# Minibinder design against an NLI interacting factor-like phosphatase

Target, an NLI interacting factor-like phosphatase from the Terrabacteria group: MKAGEILAFIDLSDSAGTRKIMIFTEGTILKPKSWFLQYHFRSYLPIGDAVKKILNWQQQGMDIVYCTSRRGQQARVIADLLFIYRFPGSRLYFREHTQKYHHLVENIHPEILIEDDCKSIGGNWQMCITNVDPLLKKEIHSIVVEEFKGIDQLPASVEELAAF

Starting binder: DDDDEDDEELEEMLEEFFASLNELAVDTVADVVDDGDDEEEAGEELFEVVKSAEQILKRNGLLNKKTEERLKQVYRQALALFRRRRQ

Structure prediction before any mutation:
């Protein structure tokens, strides 16, 4: 694990904290309106009541951080959606060209990682947990939801979420 | 005996899909130029964008000779834009 690697992120509305839940965005908590709007990211919608669910976790002391599959200028579009829909959180991370998702996780060390199974969006989308260093993987509670089905079914309690 | 309204609606959906895909490709070119990528690296990034779009079309039963050619056009035009901006 490479400590001190510079990570790309956009600051969100809330202050950073120590105990982190990392949540992927497209496919996990955001969806296109229709298949032909797949790349019209500005019009993506929250899935179900994701905002309320995540607010519950934040109110229990968790620092919420996000990860998008977008890079460069397109990551700002996702950050804008998080702001517009009032998603709680401190940062939106994204990869630089040479990085992979497991590099982000290995530097951020989230306590809980929530992602979708990422089968329907492009060849570069991969489940983050699969490639995480096996030793670190034991320290991360990984939750995988079905793509575009959202997180409403997850426990509102952080204690229950950490045991899900 | 085909319903022209259904064909017209499908064409409008495909035009929106490809319009937004082209915008993504142009933004991808801007990013790779800013990062100082060479042509091989840029080509790999652009290929992945197009491959992603191919999978969406395939899942919706719309991958055919016409849409494959449009995907090739997105790739070629984006790579040509990269070459122009690299200079």
């Amino acid at each position: 694990m490479k400590a001190g690697e510079i990570l790309a992120f956009i600051d969100l509305s809330d202050s950073a904290g120590t105990r982190k839940i990392m949540i992927f965005t497209e496919g996990t908590i955001l969806k296109p309106k229709s298949w032909f709007l797949q790349y019209h990211f500005r019009s993506y919608l929250p899935i179900g009541d994701a905002v309320k669910k995540i607010l519950n976790w934040q109110q229990q002391g968790m620092d919420i951080v996000y990860c998008t599959s977008r890079r460069g200028q397109q990551a700002r579009v996702i950050a804008d959606l998080l702001f517009i829909y009032r998603f709680p959180g401190s940062r939106l991370y994204f990869r630089e060209h040479t990085q992979k998702y497991h590099h982000l996780v290995e530097n951020i060390h989230p306590e809980i990682l929530i992602e979708d199974d990422c089968k329907s969006i492009g060849g570069n989308w991969q489940m983050c947990i699969t490639n995480v260093d096996p030793l670190l993987k034991k320290e991360i509670h990984s939750i995988v939801v079905e793509e575009f089905k959202g997180i409403d079914q997850l426990p509102a309690s952080v204690e229950e979420l950490a045991a899900f | 005996d085909d319903d022209d309204e259904d064909d017209e609606e499908l064409e409008e959906m495909l035009e929106e899909f490809f319009a937004s895909l082209n915008e993504l490709a142009v933004d991808t070119v801007a990013d790779v130029v800013d990062d100082g990528d060479d042509e091989e690296e840029a080509g790999e990034e652009l290929f992945e964008v197009v491959k992603s779009a191919e999978q969406i079309l395939k899942r919706n039963g719309l991958l055919n000779k016409k849409t494959e050619e449009r995907l090739k056009q997105v790739y070629r035009q984006a790579l040509a834009l990269f070459r122009r901006r690299r200079q």

All structures and effects here are computed predictions, and none has been confirmed by experiment.

## Around target Y39

The first candidate is D35E+A53L. Binder D35 hydrogen-bonds to target H97, while A53 in helix 2 rests on target Y39 and hydrogen-bonds to it through the backbone. Computed binding goes down sharply. E35 keeps its hydrogen bond, but L53 loses the backbone bond, the pose shifts, and binder F17 leaves target W35 and Y39. Leucine may be too bulky here.

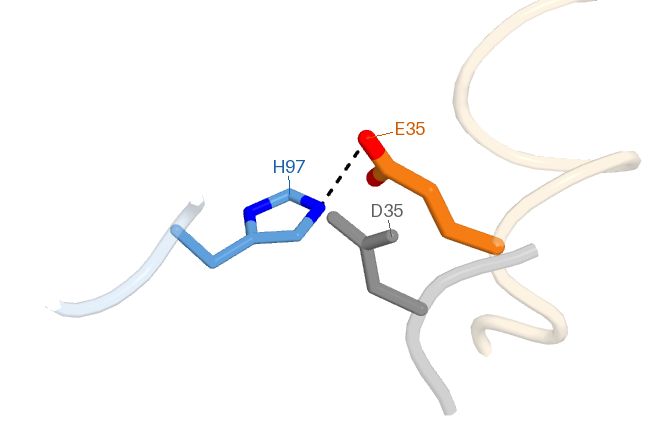
D35E beside target H97, with the old side chain gray, the new one orange and target residues blue. Throughout, dashed lines are the polar contacts of just the one model drawn; the text follows the consensus of the predictions, so the two can differ.

S20E+Q55N changes a serine lying against target Y39 and a glutamine grazing target G122. The predicted effect is strongly negative. No reliable pose emerges, so any explanation is tentative, but a charge beside the aromatic ring could be costly.

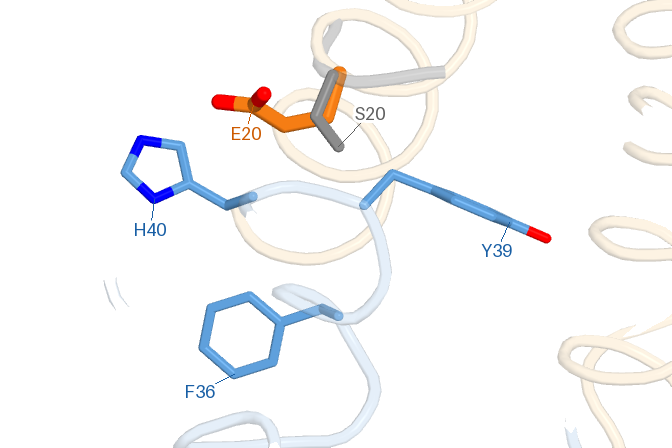
S20E laid onto the earlier pose, near target F36, Y39 and H40.

S20N+E54A+N60K changes the same serine, along with E54, which has no stable contact, and N60, which touches target W35. Computed binding goes up, and this becomes the template, the design that subsequent mutations build on. N20 reaches target H40 as well as Y39, and K60 stays on W35. The neutral amide's extra reach may help, though the mutations share the credit.

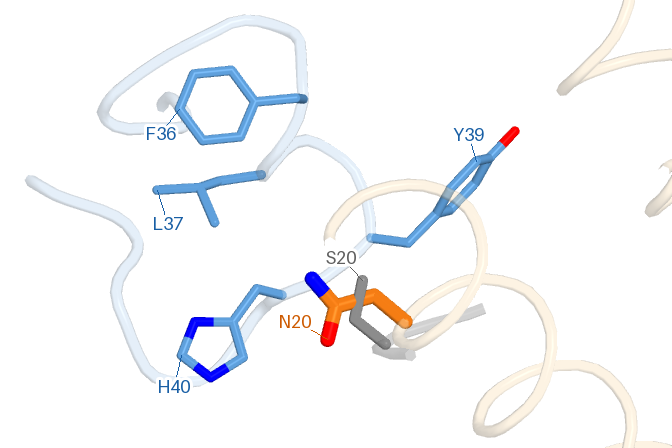
S20N among target F36, L37, Y39 and H40.

In F17I+L24G, the original phenylalanine sits against target W35, F36 and Y39, and the leucine against Y39. Computed binding goes far down. The binder adopts a different pose, with I17 touching only W35 and G24 making no lasting contact. Both mutations remove hydrophobic surface that probably holds helix 1 on the aromatic loop.

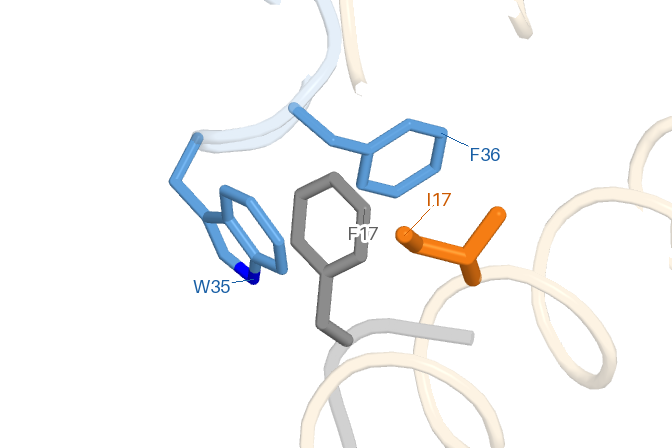
F17I near target W35 and F36, with the old binder laid onto the new pose.

## The rim at target Q74, H97 and I121

D27S+D37E+A53G alters aspartates that hydrogen-bond to target Q74 and H97, respectively, and the alanine on target Y39. The predicted effect is negative. S27 and E37 lose those hydrogen bonds, while G53 keeps its backbone bond but no longer packs against Y39. Together with A53L, this suggests that alanine is about the right size, though neither mutation is tested alone.

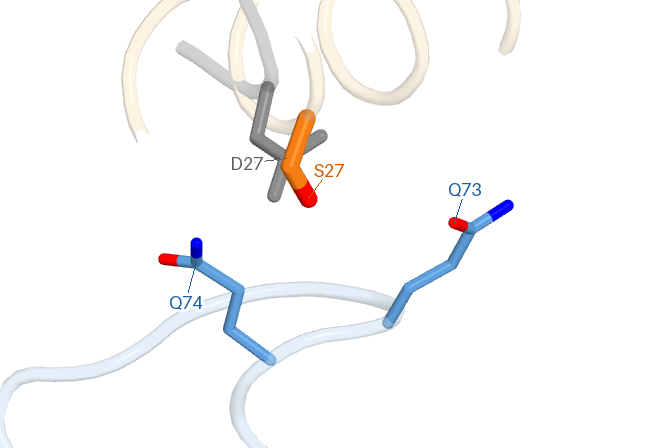
D27S beside target Q73 and Q74.

D37L+Q55T replaces binder residues that hydrogen-bond to target H97 and the backbone of target G122. Computed binding holds roughly steady, and the template is kept. The new leucine lies on H97 and the threonine on target I121, while binder D35 loses a salt bridge to target R71. Nonpolar contact may offset the lost polar bonds.

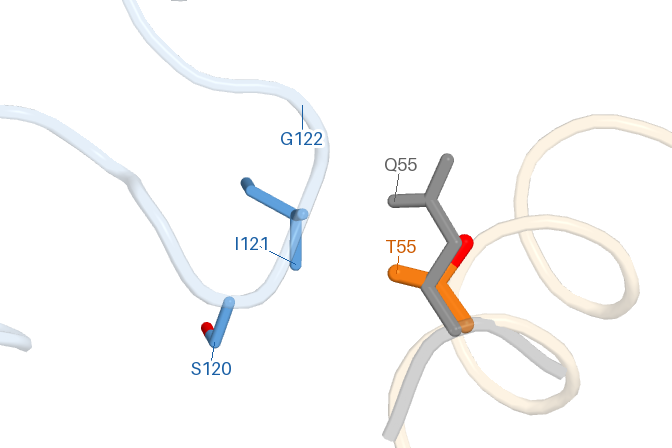
Q55T next to target S120, I121 and G122.

With L21V+S52R, the outgoing leucine touches target Y39 and the serine touches target I121. Here computed binding goes down. V21 still meets Y39, but binder F17 slips off it, and R52 lands near target R70. Repulsion between the arginines is a plausible cause, as is looser packing around Y39.

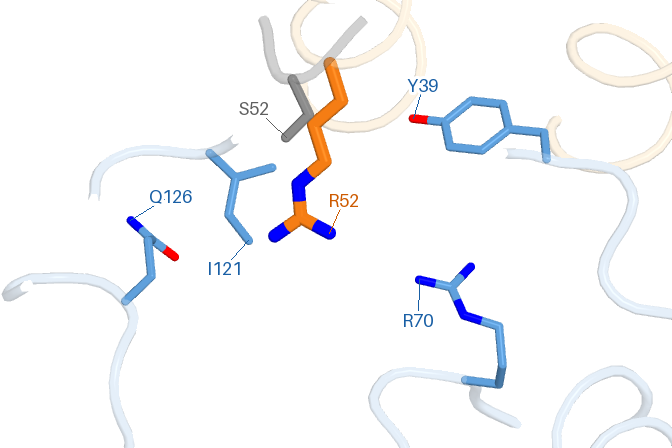
S52R among target Y39, R70, I121 and Q126.

## The aromatic loop

F17V+D37Q revisits the phenylalanine spanning target W35, F36 and Y39, and the aspartate bonded to target H97. The candidate has a large negative predicted effect. V17 retains W35 and F36 but misses Y39, and Q37 touches H97 without a hydrogen bond. Valine seems too short to span the aromatic cluster.

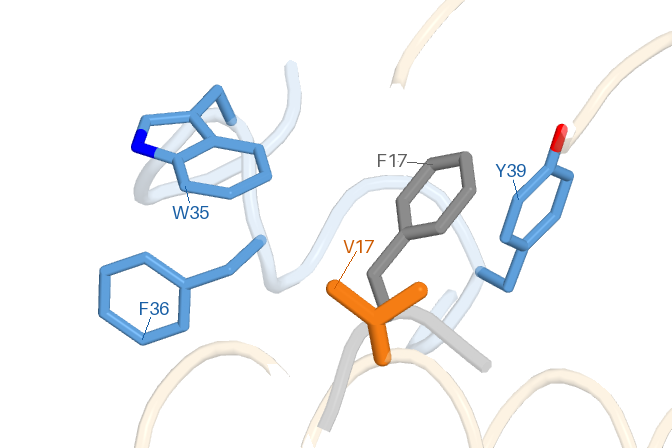
F17V facing target W35, F36 and Y39.

F17W+L21H puts a larger ring in that cluster and a polar ring in place of the leucine on target Y39. Computed binding goes down steeply, and the complex has no dependable pose. Tryptophan may crowd the site, or histidine may suit the hydrophobic contact poorly.

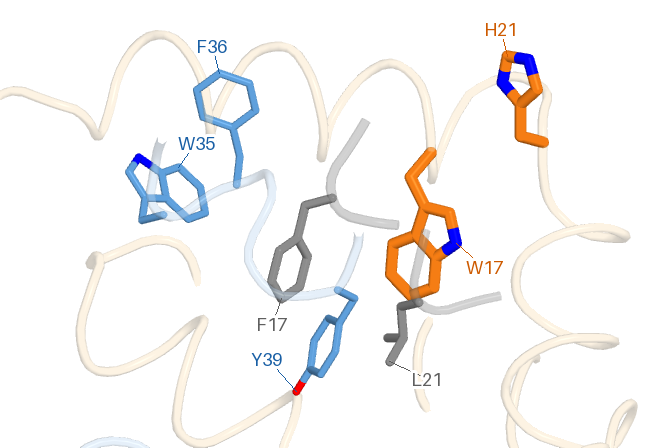
F17W+L21H laid onto the earlier pose, with target W35, F36 and Y39.

## Contacts from both helices

V49E+Q55H changes a valine that brushes target Y39 and the glutamine bonded to the backbone of target G122. The predicted effect is positive, and both mutations enter the template. E49 still only skims Y39, whereas H55 lies against target I121 and G122. The imidazole may cover this loop better, enough to outweigh a lost salt bridge between binder D35 and target R71, but its contribution is not isolated.

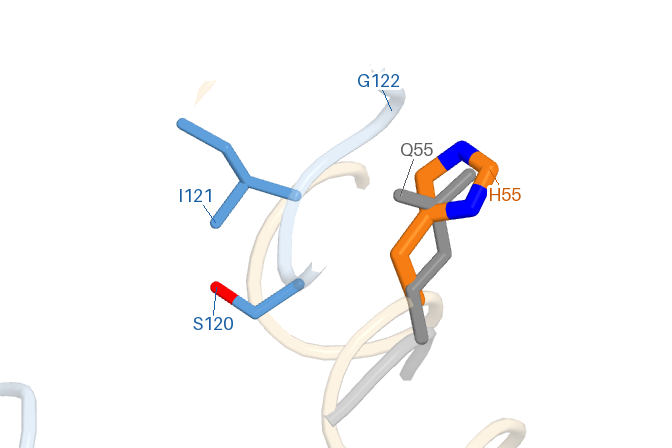
Q55H against target S120, I121 and G122.

M13L+H55N replaces that histidine and a methionine contacting target W35 and F36. Computed binding goes down. L13 touches only F36, and N55 trades its packing for a hydrogen bond to the backbone of target S120. Binder I56 also leaves target I121. The shorter side chains probably cover too little surface.

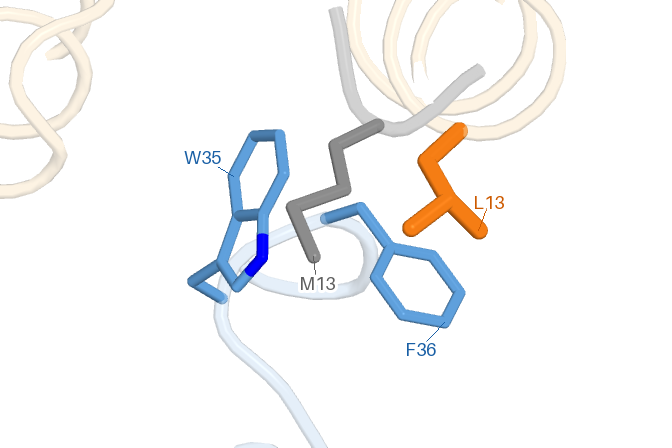
M13L beside target W35 and F36.

E16D+F17G+L21A trims side chains along helix 1: E16 on target F36 and L37, F17 in the aromatic cluster, and L21 on target Y39. The predicted effect is heavily negative. The binder cannot be placed with confidence, likely because much of its hydrophobic face is gone and glycine also destabilizes helices.

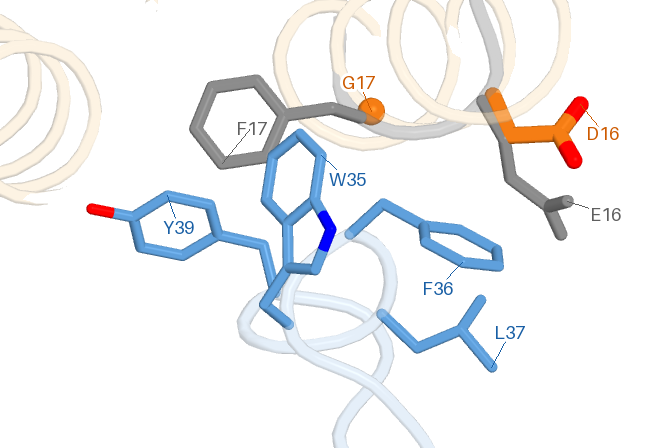
F17G and E16D laid onto the earlier pose, near target W35, F36, L37 and Y39.

## The edges of the interface

V32M+D37L pairs a valine lacking steady target contact with the loop aspartate bonded to target H97. Computed binding goes up, making this the new template. M32 stays off the target, the leucine rests on H97, and binder E49 now forms a salt bridge with target R70. That bridge may explain the gain, but the link to either mutation is unclear. D37L brought no net gain earlier alongside Q55T.

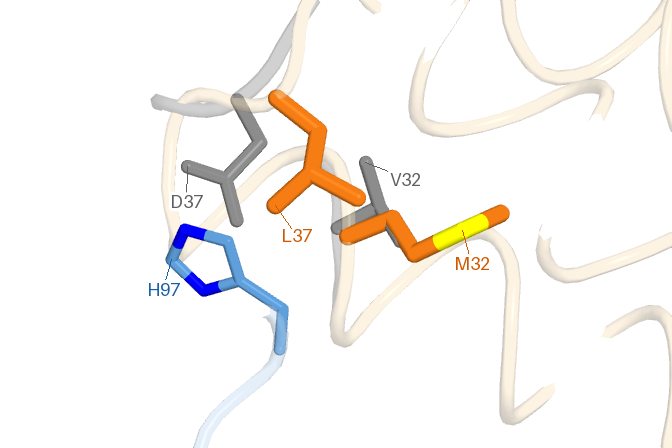
D37L and V32M, with target H97.

D2L+E16V+R59N involves D2, which lacks stable contacts, E16 on target F36 and L37, and R59 on target K119 and S120. Computed binding is essentially unchanged, so the template stands. L2 stays clear, V16 retains F36, and N59 hydrogen-bonds to the backbone of K119. These positions appear tolerant, unless opposing effects cancel.

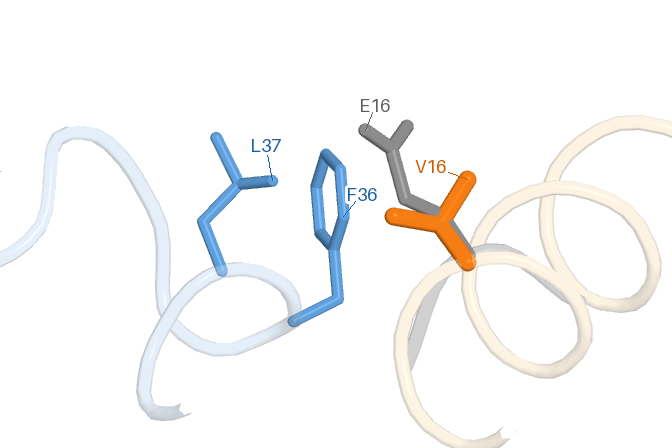
E16V near target F36 and L37.

In E23M+E49Q+K60A, E23 has no persistent partner, E49 pairs with target R70, and K60 leans on target W35. Computed binding goes down by a wide margin. M23 finds no partner and A60 still touches W35, but Q49 loses the salt bridge. Binder S52, H55 and I56 also lose contacts along target S120 to G122, suggesting that the charge pair helps seat helix 2.

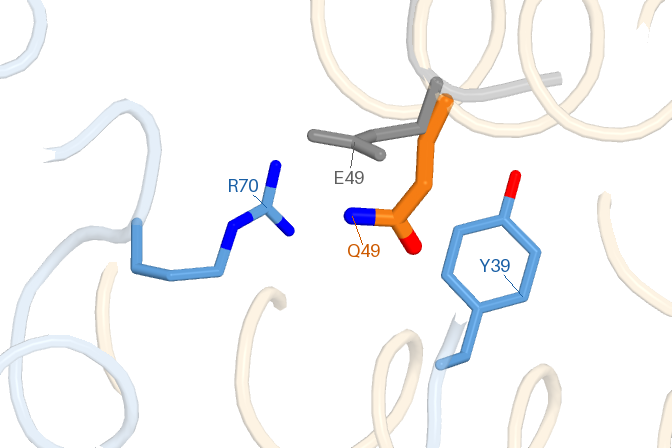
E49Q with target Y39 and R70.

D2L+R76D changes residues at the start of helix 1 and in helix 3, neither in steady contact with the target. The predicted effect is neutral, and the template is retained. The replacements also stay off the target, which fits the lack of change.

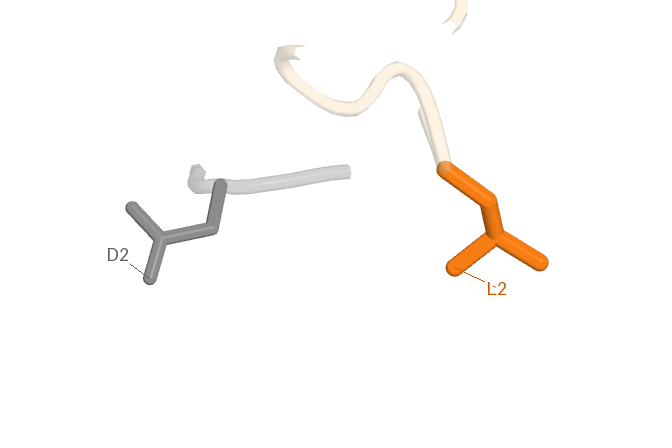
D2L with the old binder laid onto the new pose and no target residue close enough to draw.

## What this target wants

The best design carries S20N+V32M+D37L+V49E+E54A+Q55H+N60K. Its interface is modelled with confidence, and its computed binding is far above that of the starting binder.

Final binder: DDDDEDDEELEEMLEEFFANLNELAVDTVADMVDDGLDEEEAGEELFEEVKSAAHILKRKGLLNKKTEERLKQVYRQALALFRRRRQ

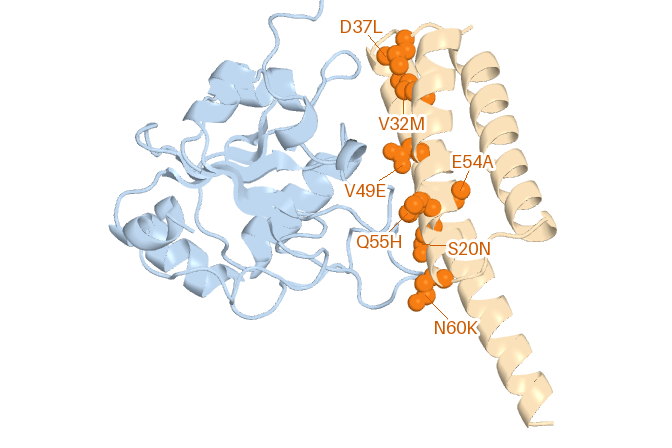
The final complex, with the target pale blue, the binder pale orange and side chains that differ from the start as orange spheres.

The predictions favor a hydrophobic face against target W35, F36 and Y39, built from binder M13, F17, L21, L24, A53 and I56. Phenylalanine at 17 has the strongest support: every candidate replacing it shows a large predicted loss, although each carries other mutations. Position 53 appears to need a small side chain that preserves both packing and the backbone bond to Y39, and position 20 suits a neutral polar residue such as asparagine.

Around this core, the predictions favor binder E45 and E49 opposite target R71 and R70, histidine at 55 against target I121 and G122, and aspartate at 27 bonded to target Q74. Position 37 accepts leucine against target H97.

The changes to avoid, on these predictions, are shrinking the hydrophobic residues of helix 1, adding bulk at 17 or 53, placing glutamate at 20, and either bringing a positive charge toward target R70 or removing its acidic partner.